# Reshaping a minibinder for a Sphingopyxis McjB-like protein

The target is a Sphingopyxis protein annotated as containing a microcin J25-processing protein McjB C-terminal domain, and the sequence here may be just one domain of it. Its binding site combines strands, loops and a little helix, with both hydrophobic and charged side chains.

Target sequence: MTYQLRPGLSFGFIGERAVLLDLDINRYFLIKAEAAQALRDLIAGTVDAGTIRRLPRPGGRSLLVEGSNGFEPVEAALPGSSVLEAEARVSAHLPFHHALRAQLEASASLRILGIKRSIAAWRRARPVDVGRQLSIETADHARAFALRRADVPIQRSCVPDSLALMRLLWRKGLDADLYFGVRLDPFAAHCWVQAEDYLLSDPLANVLSFSPVFRL

Starting 70-residue minibinder: MEKELEYESLASGKKYPIPASFELEYDGDIVKAYDPSENTNYYFRIKGDKLIFIARIKPGDIVFFLEEAD

In silico complex, binder last:
Amino acid sequence: MTYQLRPGLSFGFIGERAVLLDLDINRYFLIKAEAAQALRDLIAGTVDAGTIRRLPRPGGRSLLVEGSNGFEPVEAALPGSSVLEAEARVSAHLPFHHALRAQLEASASLRILGIKRSIAAWRRARPVDVGRQLSIETADHARAFALRRADVPIQRSCVPDSLALMRLLWRKGLDADLYFGVRLDPFAAHCWVQAEDYLLSDPLANVLSFSPVFRL
Amino acid sequence: MEKELEYESLASGKKYPIPASFELEYDGDIVKAYDPSENTNYYFRIKGDKLIFIARIKPGDIVFFLEEAD
């Protein structure tokens, strides 16, 4: 019998610990070092009753179901710089109403559908066979969004803003990775967009203390 | 009036003061503490006589609380 991570779950390691995101119930769960070691053993191929018994049951539900999709942690390239901090002209043009519409569409989706169904909707809209490497064009559009977003009279919010940026990139035939990440002490969560080791959505300092636990 | 509330980190157990300037709102076993100077909400779970820190969120952001996995 083979096991996989239950759909709707994702996780990442933070030192000897792990943090799980459960999109079915919209919760982060701290997994302490002993249980996190069981996850490492499982990933390494030690799939036995003892290892499975050491796994936590966050929210009263099993981490595993029968299947073959695996249980790999979320990892991201360590960001080294941000396209928003380079001294570069913003050459791409983004009209105000396009930035406003993208932000409102993301915000409305999150309010109406919730996060799980919004993630599913974004995944369905994602273009196929598009690379996620940094390009001059990707950096230009990320800068244009950051510039125009400053004019939008809506409180900044990392999840809808990152989803909006993803949509705008997709409309240009471009792609990137969207991550949710956490830090533990004190706890905070953040959402950002990254191509390779370049941040598209944030100054470098905003992301460096976060460890990824979810990738769109 | 001069007793400062404290919160405790779930990950480390370290204790931190809650500034008196924060605006508190209680809802069941959850305390929301609004920091007007940073426009930021802090969320704590009441556990006995302790406040356990579970989230730091800007208003309007999606709220995902941190819980301990058992």
């Amino acid at each position: 019998m083979t096991y996989q991570l239950r759909p709707g779950l994702s996780f990442g390691f933070i030192g000897e610990r792990a943090v799980l995101l459960d999109l079915d119930i919209n919760r982060y769960f701290l997994i302490k070092a002993e249980a996190a070691q069981a996850l490492r053993d499982l990933i390494a191929g030690t799939v036995d009753a003892g290892t499975i018994r050491r796994l936590p049951r966050p929210g009263g539900r099993s981490l595993l179901v029968e299947g073959s999709n695996g249980f790999e942690p979320v990892e991201a390239a360590l960001p080294g710089s941000s396209v928003l901090e380079a001294e570069a002209r913003v050459s791409a043009h983004l009209p105000f109403h396009h930035a406003l519409r993208a932000q409102l569409e993301a915000s409305a989706s999150l309010r109406i559908l919730g996060i799980k169904r919004s993630i599913a909707a974004w995944r369905r809209a994602r273009p196929v066979d598009v690379g996620r490497q940094l390009s001059i064009e990707t950096a230009d559009h990320a800068r244009a969004f950051a510039l125009r977003r400053a004019d939008v009279p809506i409180q900044r919010s990392c999840v809808p803003d990152s989803l909006a940026l993803m949509r705008l990139l997709w409309r240009k035939g471009l792609d990137a990775d969207l991550y949710f990440g956490v830090r533990l002490d004190p706890f905070a969560a953040h959402c950002w967009v990254q191509a390779e080791d370049y941040l598209l959505s944030d100054p470098l300092a905003n992301v460096l203390s976060f460890s990824p636990v979810f990738r769109l | 009036m001069e007793k400062e509330l404290e919160y405790e980190s779930l990950a480390s157990g370290k204790k931190y003061p809650i500034p008196a300037s924060f605006e508190l709102e209680y809802d069941g076993d959850i305390v929301k503490a609004y920091d007007p100077s940073e426009n930021t909400n802090y969320y704590f779970r009441i556990k006995g006589d302790k406040l356990i820190f579970i989230a730091r969120i800007k208003p309007g952001d999606i709220v995902f609380f941190l819980e301990e996995a058992d």

All structures and binding effects here are computed estimates, and none has been tested at the bench. Each mutant is made from the running best and compared with it.

## 1. Pro17 to Ser

Problem: Binder Pro17, in strand 2, has no lasting target contact. How does binding shift, if at all, with Ser?

Solution: Predicted binding shifts upward, making this the running best. Ser17 has no lasting contact either, so the interface doesn't explain the gain. Serine may suit a strand better, since proline lacks a backbone NH.

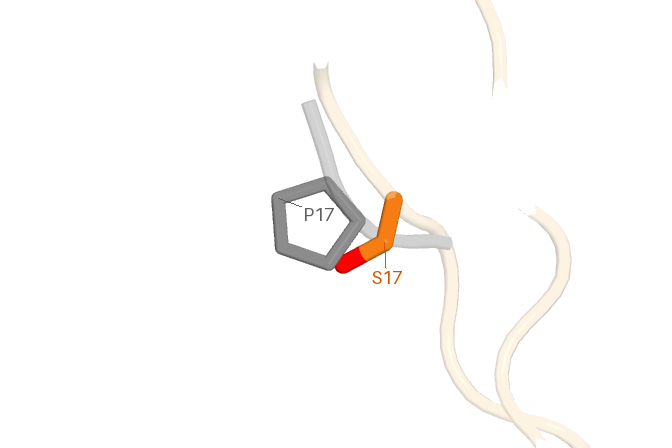
Pro17 to Ser, with the old side chain gray and the new orange; target residues, otherwise blue, are too distant to appear. Each close-up shows one of several predicted models, with close polar atoms joined by dashes; only those that persist from model to model count as bonds in the text.

## 2. Ser9 to Asp

Problem: Binder Ser9, in strand 1, hydrogen-bonds to target Asp185. Does Asp raise, lower or preserve binding?

Solution: It lowers predicted binding. Asp9 touches target Pro186 and hydrogen-bonds to the Phe187 backbone, but sits near Asp185, where repulsion probably outweighs those gains.

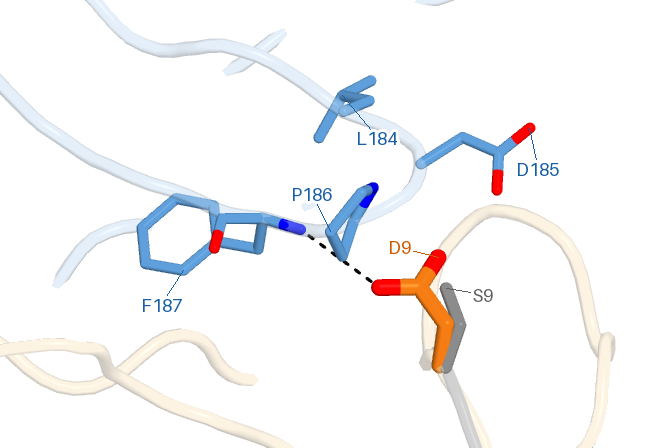
Ser9 to Asp, with target Leu184, Asp185, Pro186 and Phe187.

## 3. Ala11 to Lys

Problem: Binder loop residue Ala11 rests against target Leu184 and makes a backbone hydrogen bond to Arg17. Is Lys helpful, harmful or neutral?

Solution: Very harmful, by prediction, and no reliable pose emerges. A long side chain may not fit here, and its charge could repel target Arg17.

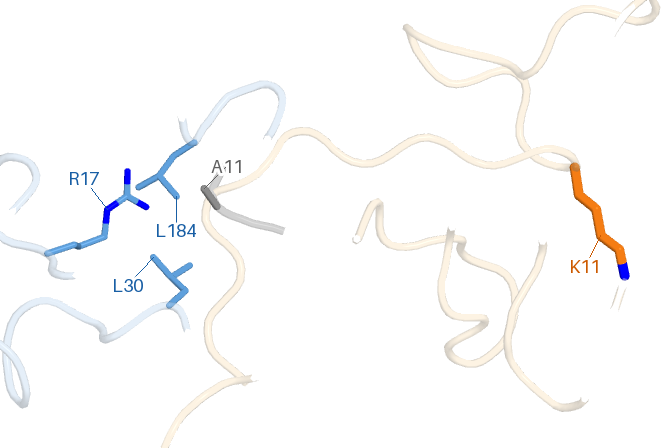
Ala11 to Lys, overlaid on the earlier pose, with target Arg17, Leu30 and Leu184.

## 4. Lys14 to Tyr

Problem: Binder Lys14, in strand 2, forms a salt bridge with target Asp185. Which way, if any, does Tyr move binding?

Solution: Downward, in the model. Tyr14 finds no stable partner, and binder Tyr16 loses its own hydrogen bond to Asp185. Losing both links to that carboxylate likely explains the drop.

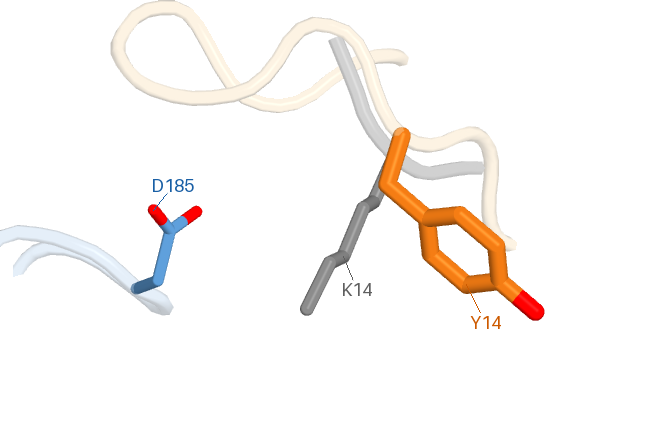
Lys14 to Tyr, with target Asp185.

## 5. Lys14 to His

Problem: Does replacing the same salt-bridging lysine with His strengthen, weaken or preserve binding?

Solution: It roughly preserves predicted binding, and the running best keeps Lys. His14 hydrogen-bonds to target Asp185, suggesting that a polar partner can stand in for the salt bridge. Elsewhere, binder Ala69 gains contact with target Pro58, while binder Glu68 stops packing against target Lys32.

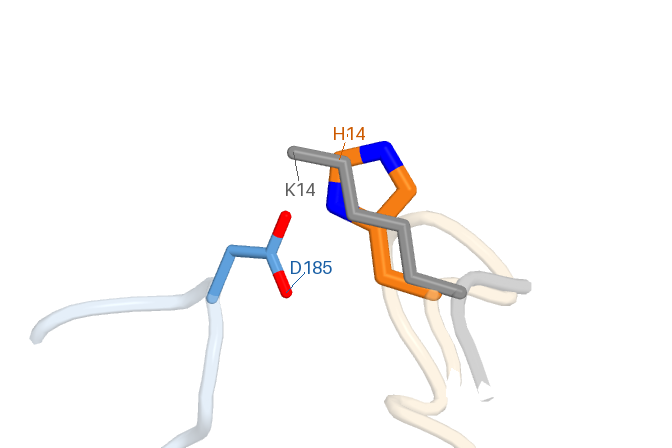
Lys14 to His, with target Asp185.

## 6. Ala11 to Trp and Glu68 to Asp

Problem: Binder Ala11 meets target Arg17 and Leu184, while binder Glu68, in strand 7, lies against target Lys32 in a salt bridge. Do Trp and Asp together help, hurt or change nothing?

Solution: They are predicted to hurt greatly, leaving the pose uncertain. Tryptophan may crowd the loop and aspartate may fall short of the lysine, but this mutant cannot separate the two.

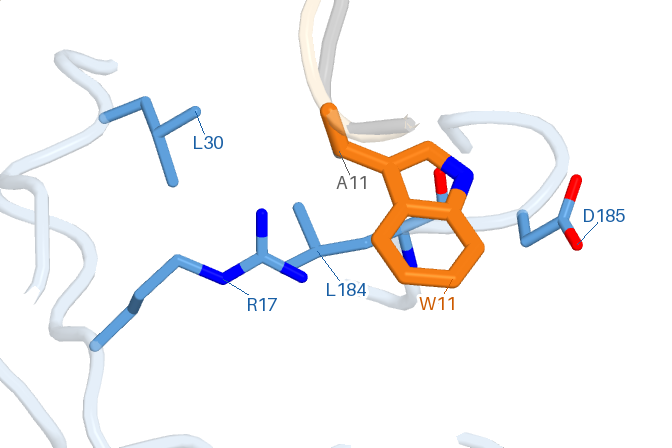
Ala11 to Trp in the double mutant, with target Arg17, Leu30, Leu184 and Asp185.

## 7. Pro59 to Asn and Asp70 to Glu

Problem: In the binder's loops, Pro59 grazes target Gln155, and Asp70 brushes target Pro56 and Arg57. How does binding respond to Asn and Glu, respectively?

Solution: Modelled binding falls. Asn59 settles against Gln155 and Glu70 forms a backbone hydrogen bond with Arg57, but binder Ile62 loses target Ile115. That hydrophobic loss may matter more, though neither swap can be singled out.

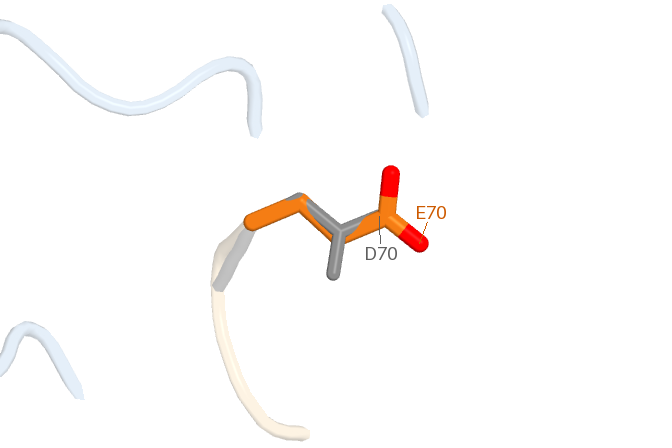
Asp70 to Glu, with no target residue near enough to draw.

## 8. Leu10 to Phe

Problem: Binder loop residue Leu10 only skims target Leu30. Does Phe raise, lower or maintain binding?

Solution: It lowers expected binding. The binder cannot be placed with confidence, so contacts offer no explanation, though the ring may be too bulky.

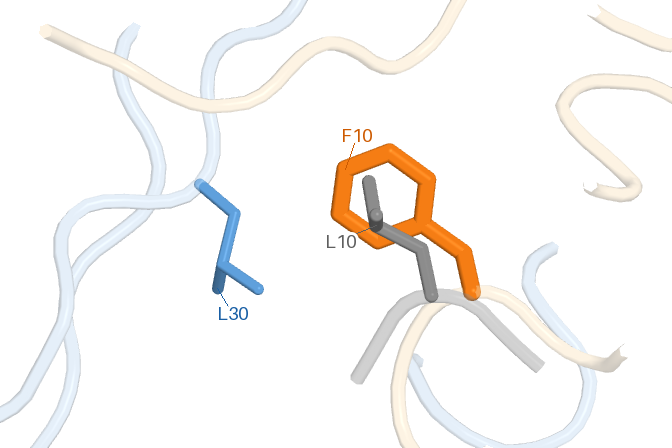
Leu10 to Phe, with target Leu30.

## 9. Leu66 to Gln

Problem: Binder Leu66, in strand 7, nestles among target Tyr28, Phe29, Leu30 and Phe187. How does Gln rate: helpful, harmful or neutral?

Solution: Severely harmful to predicted binding, with no dependable pose. A polar amide probably gives up water here without finding partners among these hydrophobic neighbours.

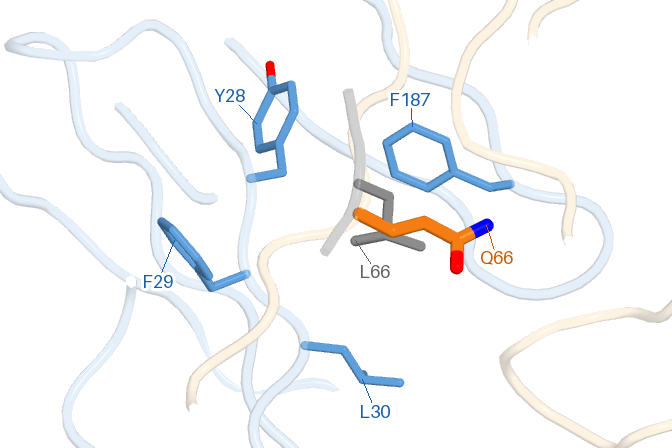
Leu66 to Gln, overlaid on the earlier pose, with target Tyr28, Phe29, Leu30 and Phe187.

## 10. Ala11 to Trp

Problem: Binder Ala11 sits against target Arg17 and Leu184. How does binding shift, if at all, with Trp alone?

Solution: Predicted binding shifts downward, and the pose is again uncertain. With both Lys and Trp disfavoured, this position seems to need something small. The drop is milder than in mutant 6, hinting that Glu68 to Asp adds its own cost there.

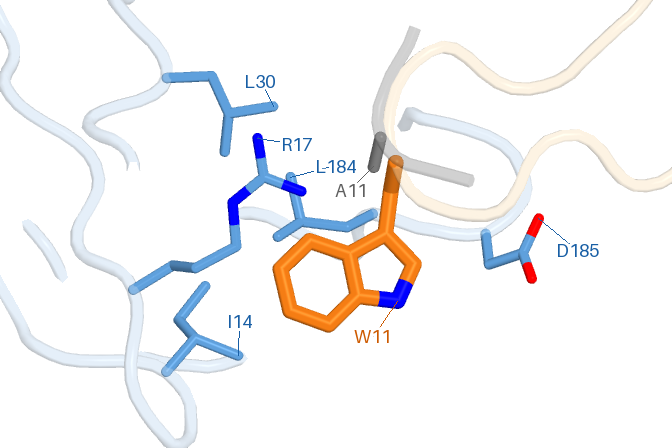
Ala11 to Trp, with target Ile14, Arg17, Leu30, Leu184 and Asp185.

## 11. Asp61 to Glu

Problem: Binder loop residue Asp61 hydrogen-bonds to target Ser157. Does Glu increase, reduce or preserve binding?

Solution: It reduces computed binding. Glu61 hardly contacts Ser157. The charge is unchanged, so the extra methylene probably spoils the hydrogen bond's geometry.

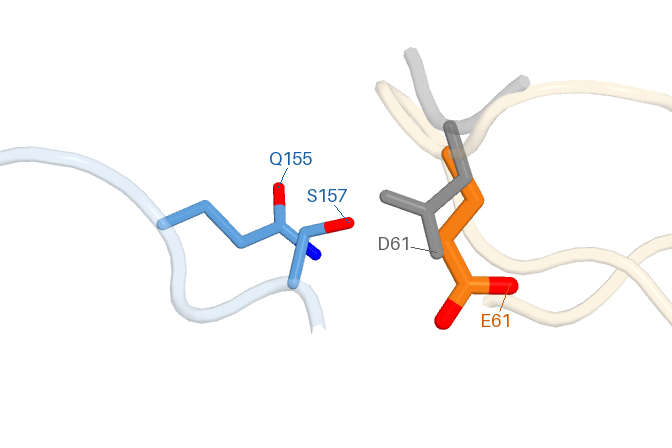
Asp61 to Glu, with target Gln155 and Ser157.

## 12. Phe65 to Gln

Problem: Binder Phe65, just before strand 7, lies against target Arg27 and pairs backbones with Tyr28. Does Gln help, hurt or make no difference?

Solution: It hurts badly in the prediction, and no trustworthy pose remains. Glutamine offers the same backbone groups, so the ring likely matters, perhaps steadying the pairing by leaning on the arginine.

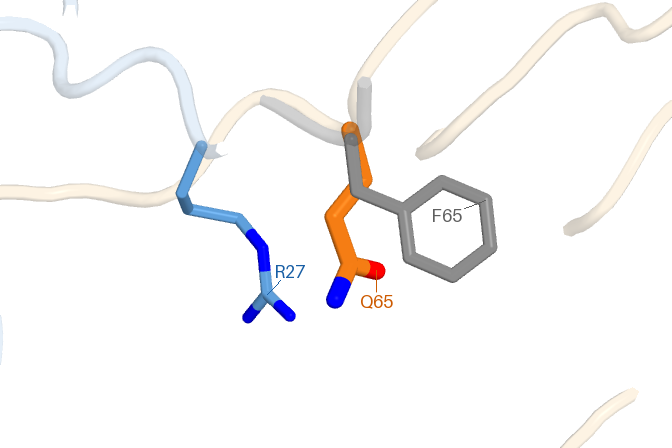
Phe65 to Gln, with target Arg27.

## 13. Phe53 to Leu

Problem: Binder Phe53, in strand 6, presses against target Pro186 and Phe187. Where does binding go with Leu?

Solution: Sharply upward, by prediction, and this becomes the running best. Leu53 keeps both partners. Binder Ser9 gains a hydrogen bond to the target's Leu184 backbone, while binder Glu68 loses its packing with target Lys32. The smaller side chain may let the binder seat better against the target loop.

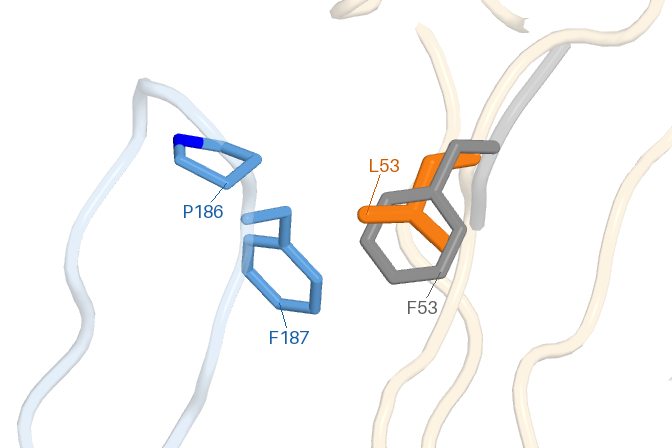
Phe53 to Leu, with target Pro186 and Phe187.

## 14. Arg56 to Gln and Ile57 to Ala

Problem: In binder strand 6, Arg56 just brushes target Phe187, and Ile57 has no consistent contact. Do Gln and Ala together raise, lower or preserve binding?

Solution: They raise predicted binding, and both join the running best. Gln56 hydrogen-bonds to the Phe187 backbone. Binder Asn39 gains a hydrogen bond to target Gln155, and binder Lys58 meets target Gln155 and Arg156, although binder Ile62 loses target Leu110.

Removing a positive charge may also help, since Arg56 lies near target Arg183 in the starting design. Neither swap is tested alone, so the credit belongs to the pair.

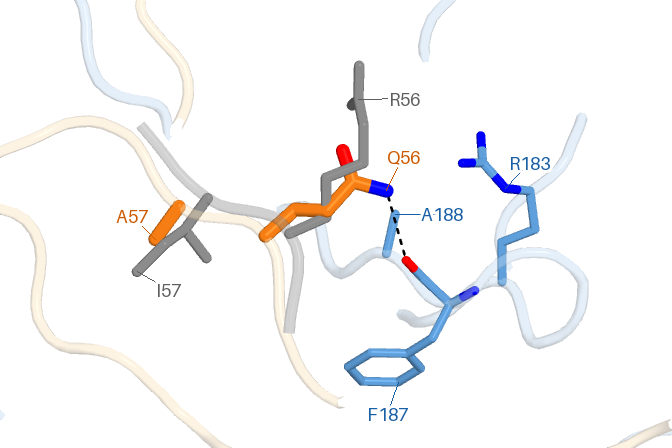
Arg56 to Gln and Ile57 to Ala, with target Arg183, Phe187 and Ala188.

## 15. Ser12 to Arg

Problem: Binder loop residue Ser12 hydrogen-bonds to target Asp185. Is Arg a help, a hindrance or neutral?

Solution: A predicted hindrance. Despite its complementary charge, Arg12 makes no sustained contact. Binder Ser9 also loses its bond to Asp185, turning to target Pro186 and the Phe187 backbone, while binder Ala11 comes against Asp185. Arginine is probably too long for this compact network.

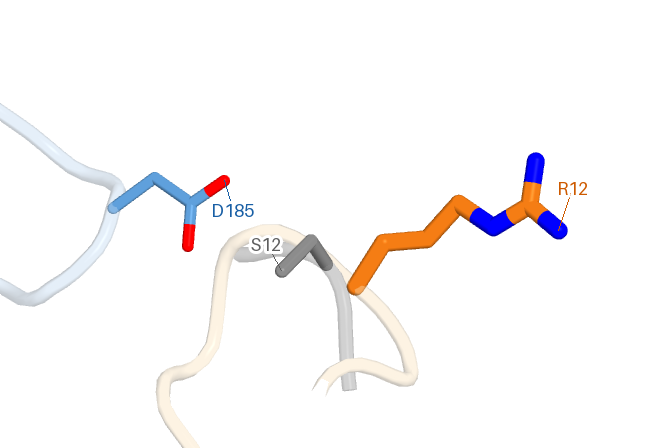
Ser12 to Arg, with target Asp185.

## 16. Leu53 to Phe

Problem: Binder Leu53 contacts target Pro186 and Phe187. With Gln56 and Ala57 now in the binder, how does restoring Phe shift binding, if at all?

Solution: Expected binding shifts downward. Phe53 touches the same pair, but binder Ser9 loses its bond to the target's Leu184 backbone, and binder Lys58 leaves target Arg156. Binder Tyr16 trades target Pro186 for a hydrogen bond to Asp185. Again, size here seems to govern how the surrounding contacts settle.

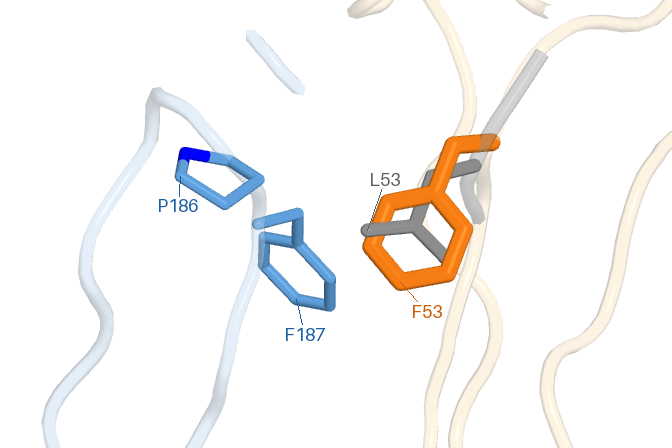
Leu53 to Phe, with target Pro186 and Phe187.

## 17. Leu66 to Tyr

Problem: Binder Leu66 touches target Tyr28, Phe29, Leu30 and Phe187. Does Tyr raise, lower or preserve binding?

Solution: It roughly preserves modelled binding, so Leu stays. Tyr66 exchanges target Phe29 for Leu184, binder Ile62 regains target Leu110, and binder Phe65 adds a backbone bond with target Asn26. Unlike glutamine, tyrosine presumably supplies enough nonpolar surface.

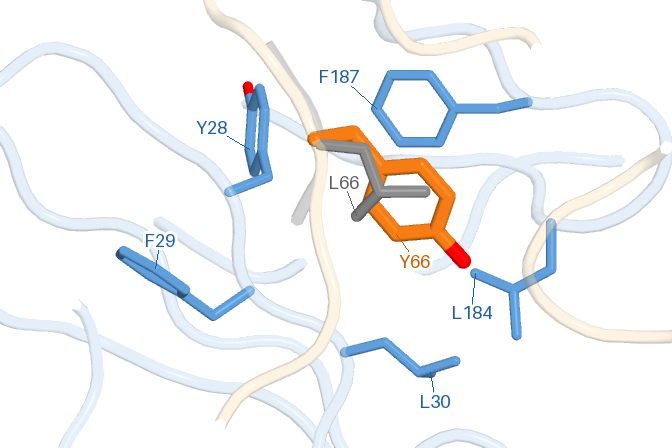
Leu66 to Tyr, with target Tyr28, Phe29, Leu30, Leu184 and Phe187.

## What this target wants

The best design overall is mutant 14, carrying Pro17 to Ser, Phe53 to Leu, Arg56 to Gln and Ile57 to Ala. Its predicted binding is far better than the starting design's, and its interface is confidently modelled.

Final sequence: MEKELEYESLASGKKYSIPASFELEYDGDIVKAYDPSENTNYYFRIKGDKLILIAQAKPGDIVFFLEEAD

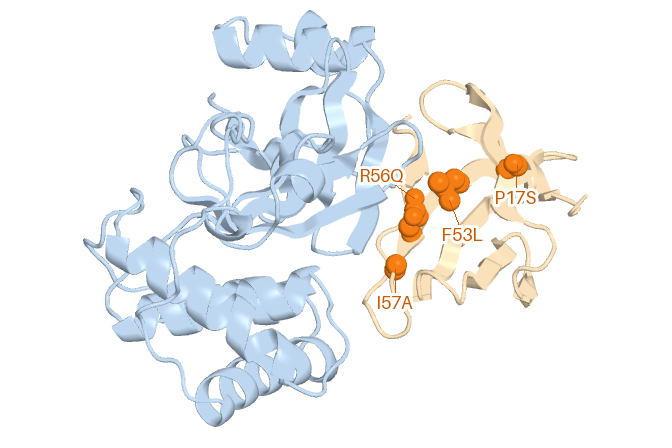
The final complex, with the target pale blue, the binder pale orange and the changed side chains as orange spheres.

The predictions favor a binder that pairs its backbone with target Tyr28 and Leu30 and covers the nearby hydrophobic surface. On the binder, Phe64 fills a broad patch, Glu67 forms a salt bridge with target Arg27, position 65 favors Phe over Gln, and position 66 accepts Leu or Tyr.

Around target Asp185, they favor short hydrogen-bond donors at binder positions 9 and 12, a small residue at 11, and Lys or His at 14. Against target Pro186 and Phe187, binder position 53 does better with Leu than Phe. Binder Asp61 suits target Ser157, Gln56 and Ala57 are favored as a pair, and Ser17 is preferred away from the interface.

The changes to avoid in the binder, by these predictions, are a negative charge at 9, added bulk at 10 through 12, Tyr at 14, a longer acid at 61, and a polar amide at 65 or 66.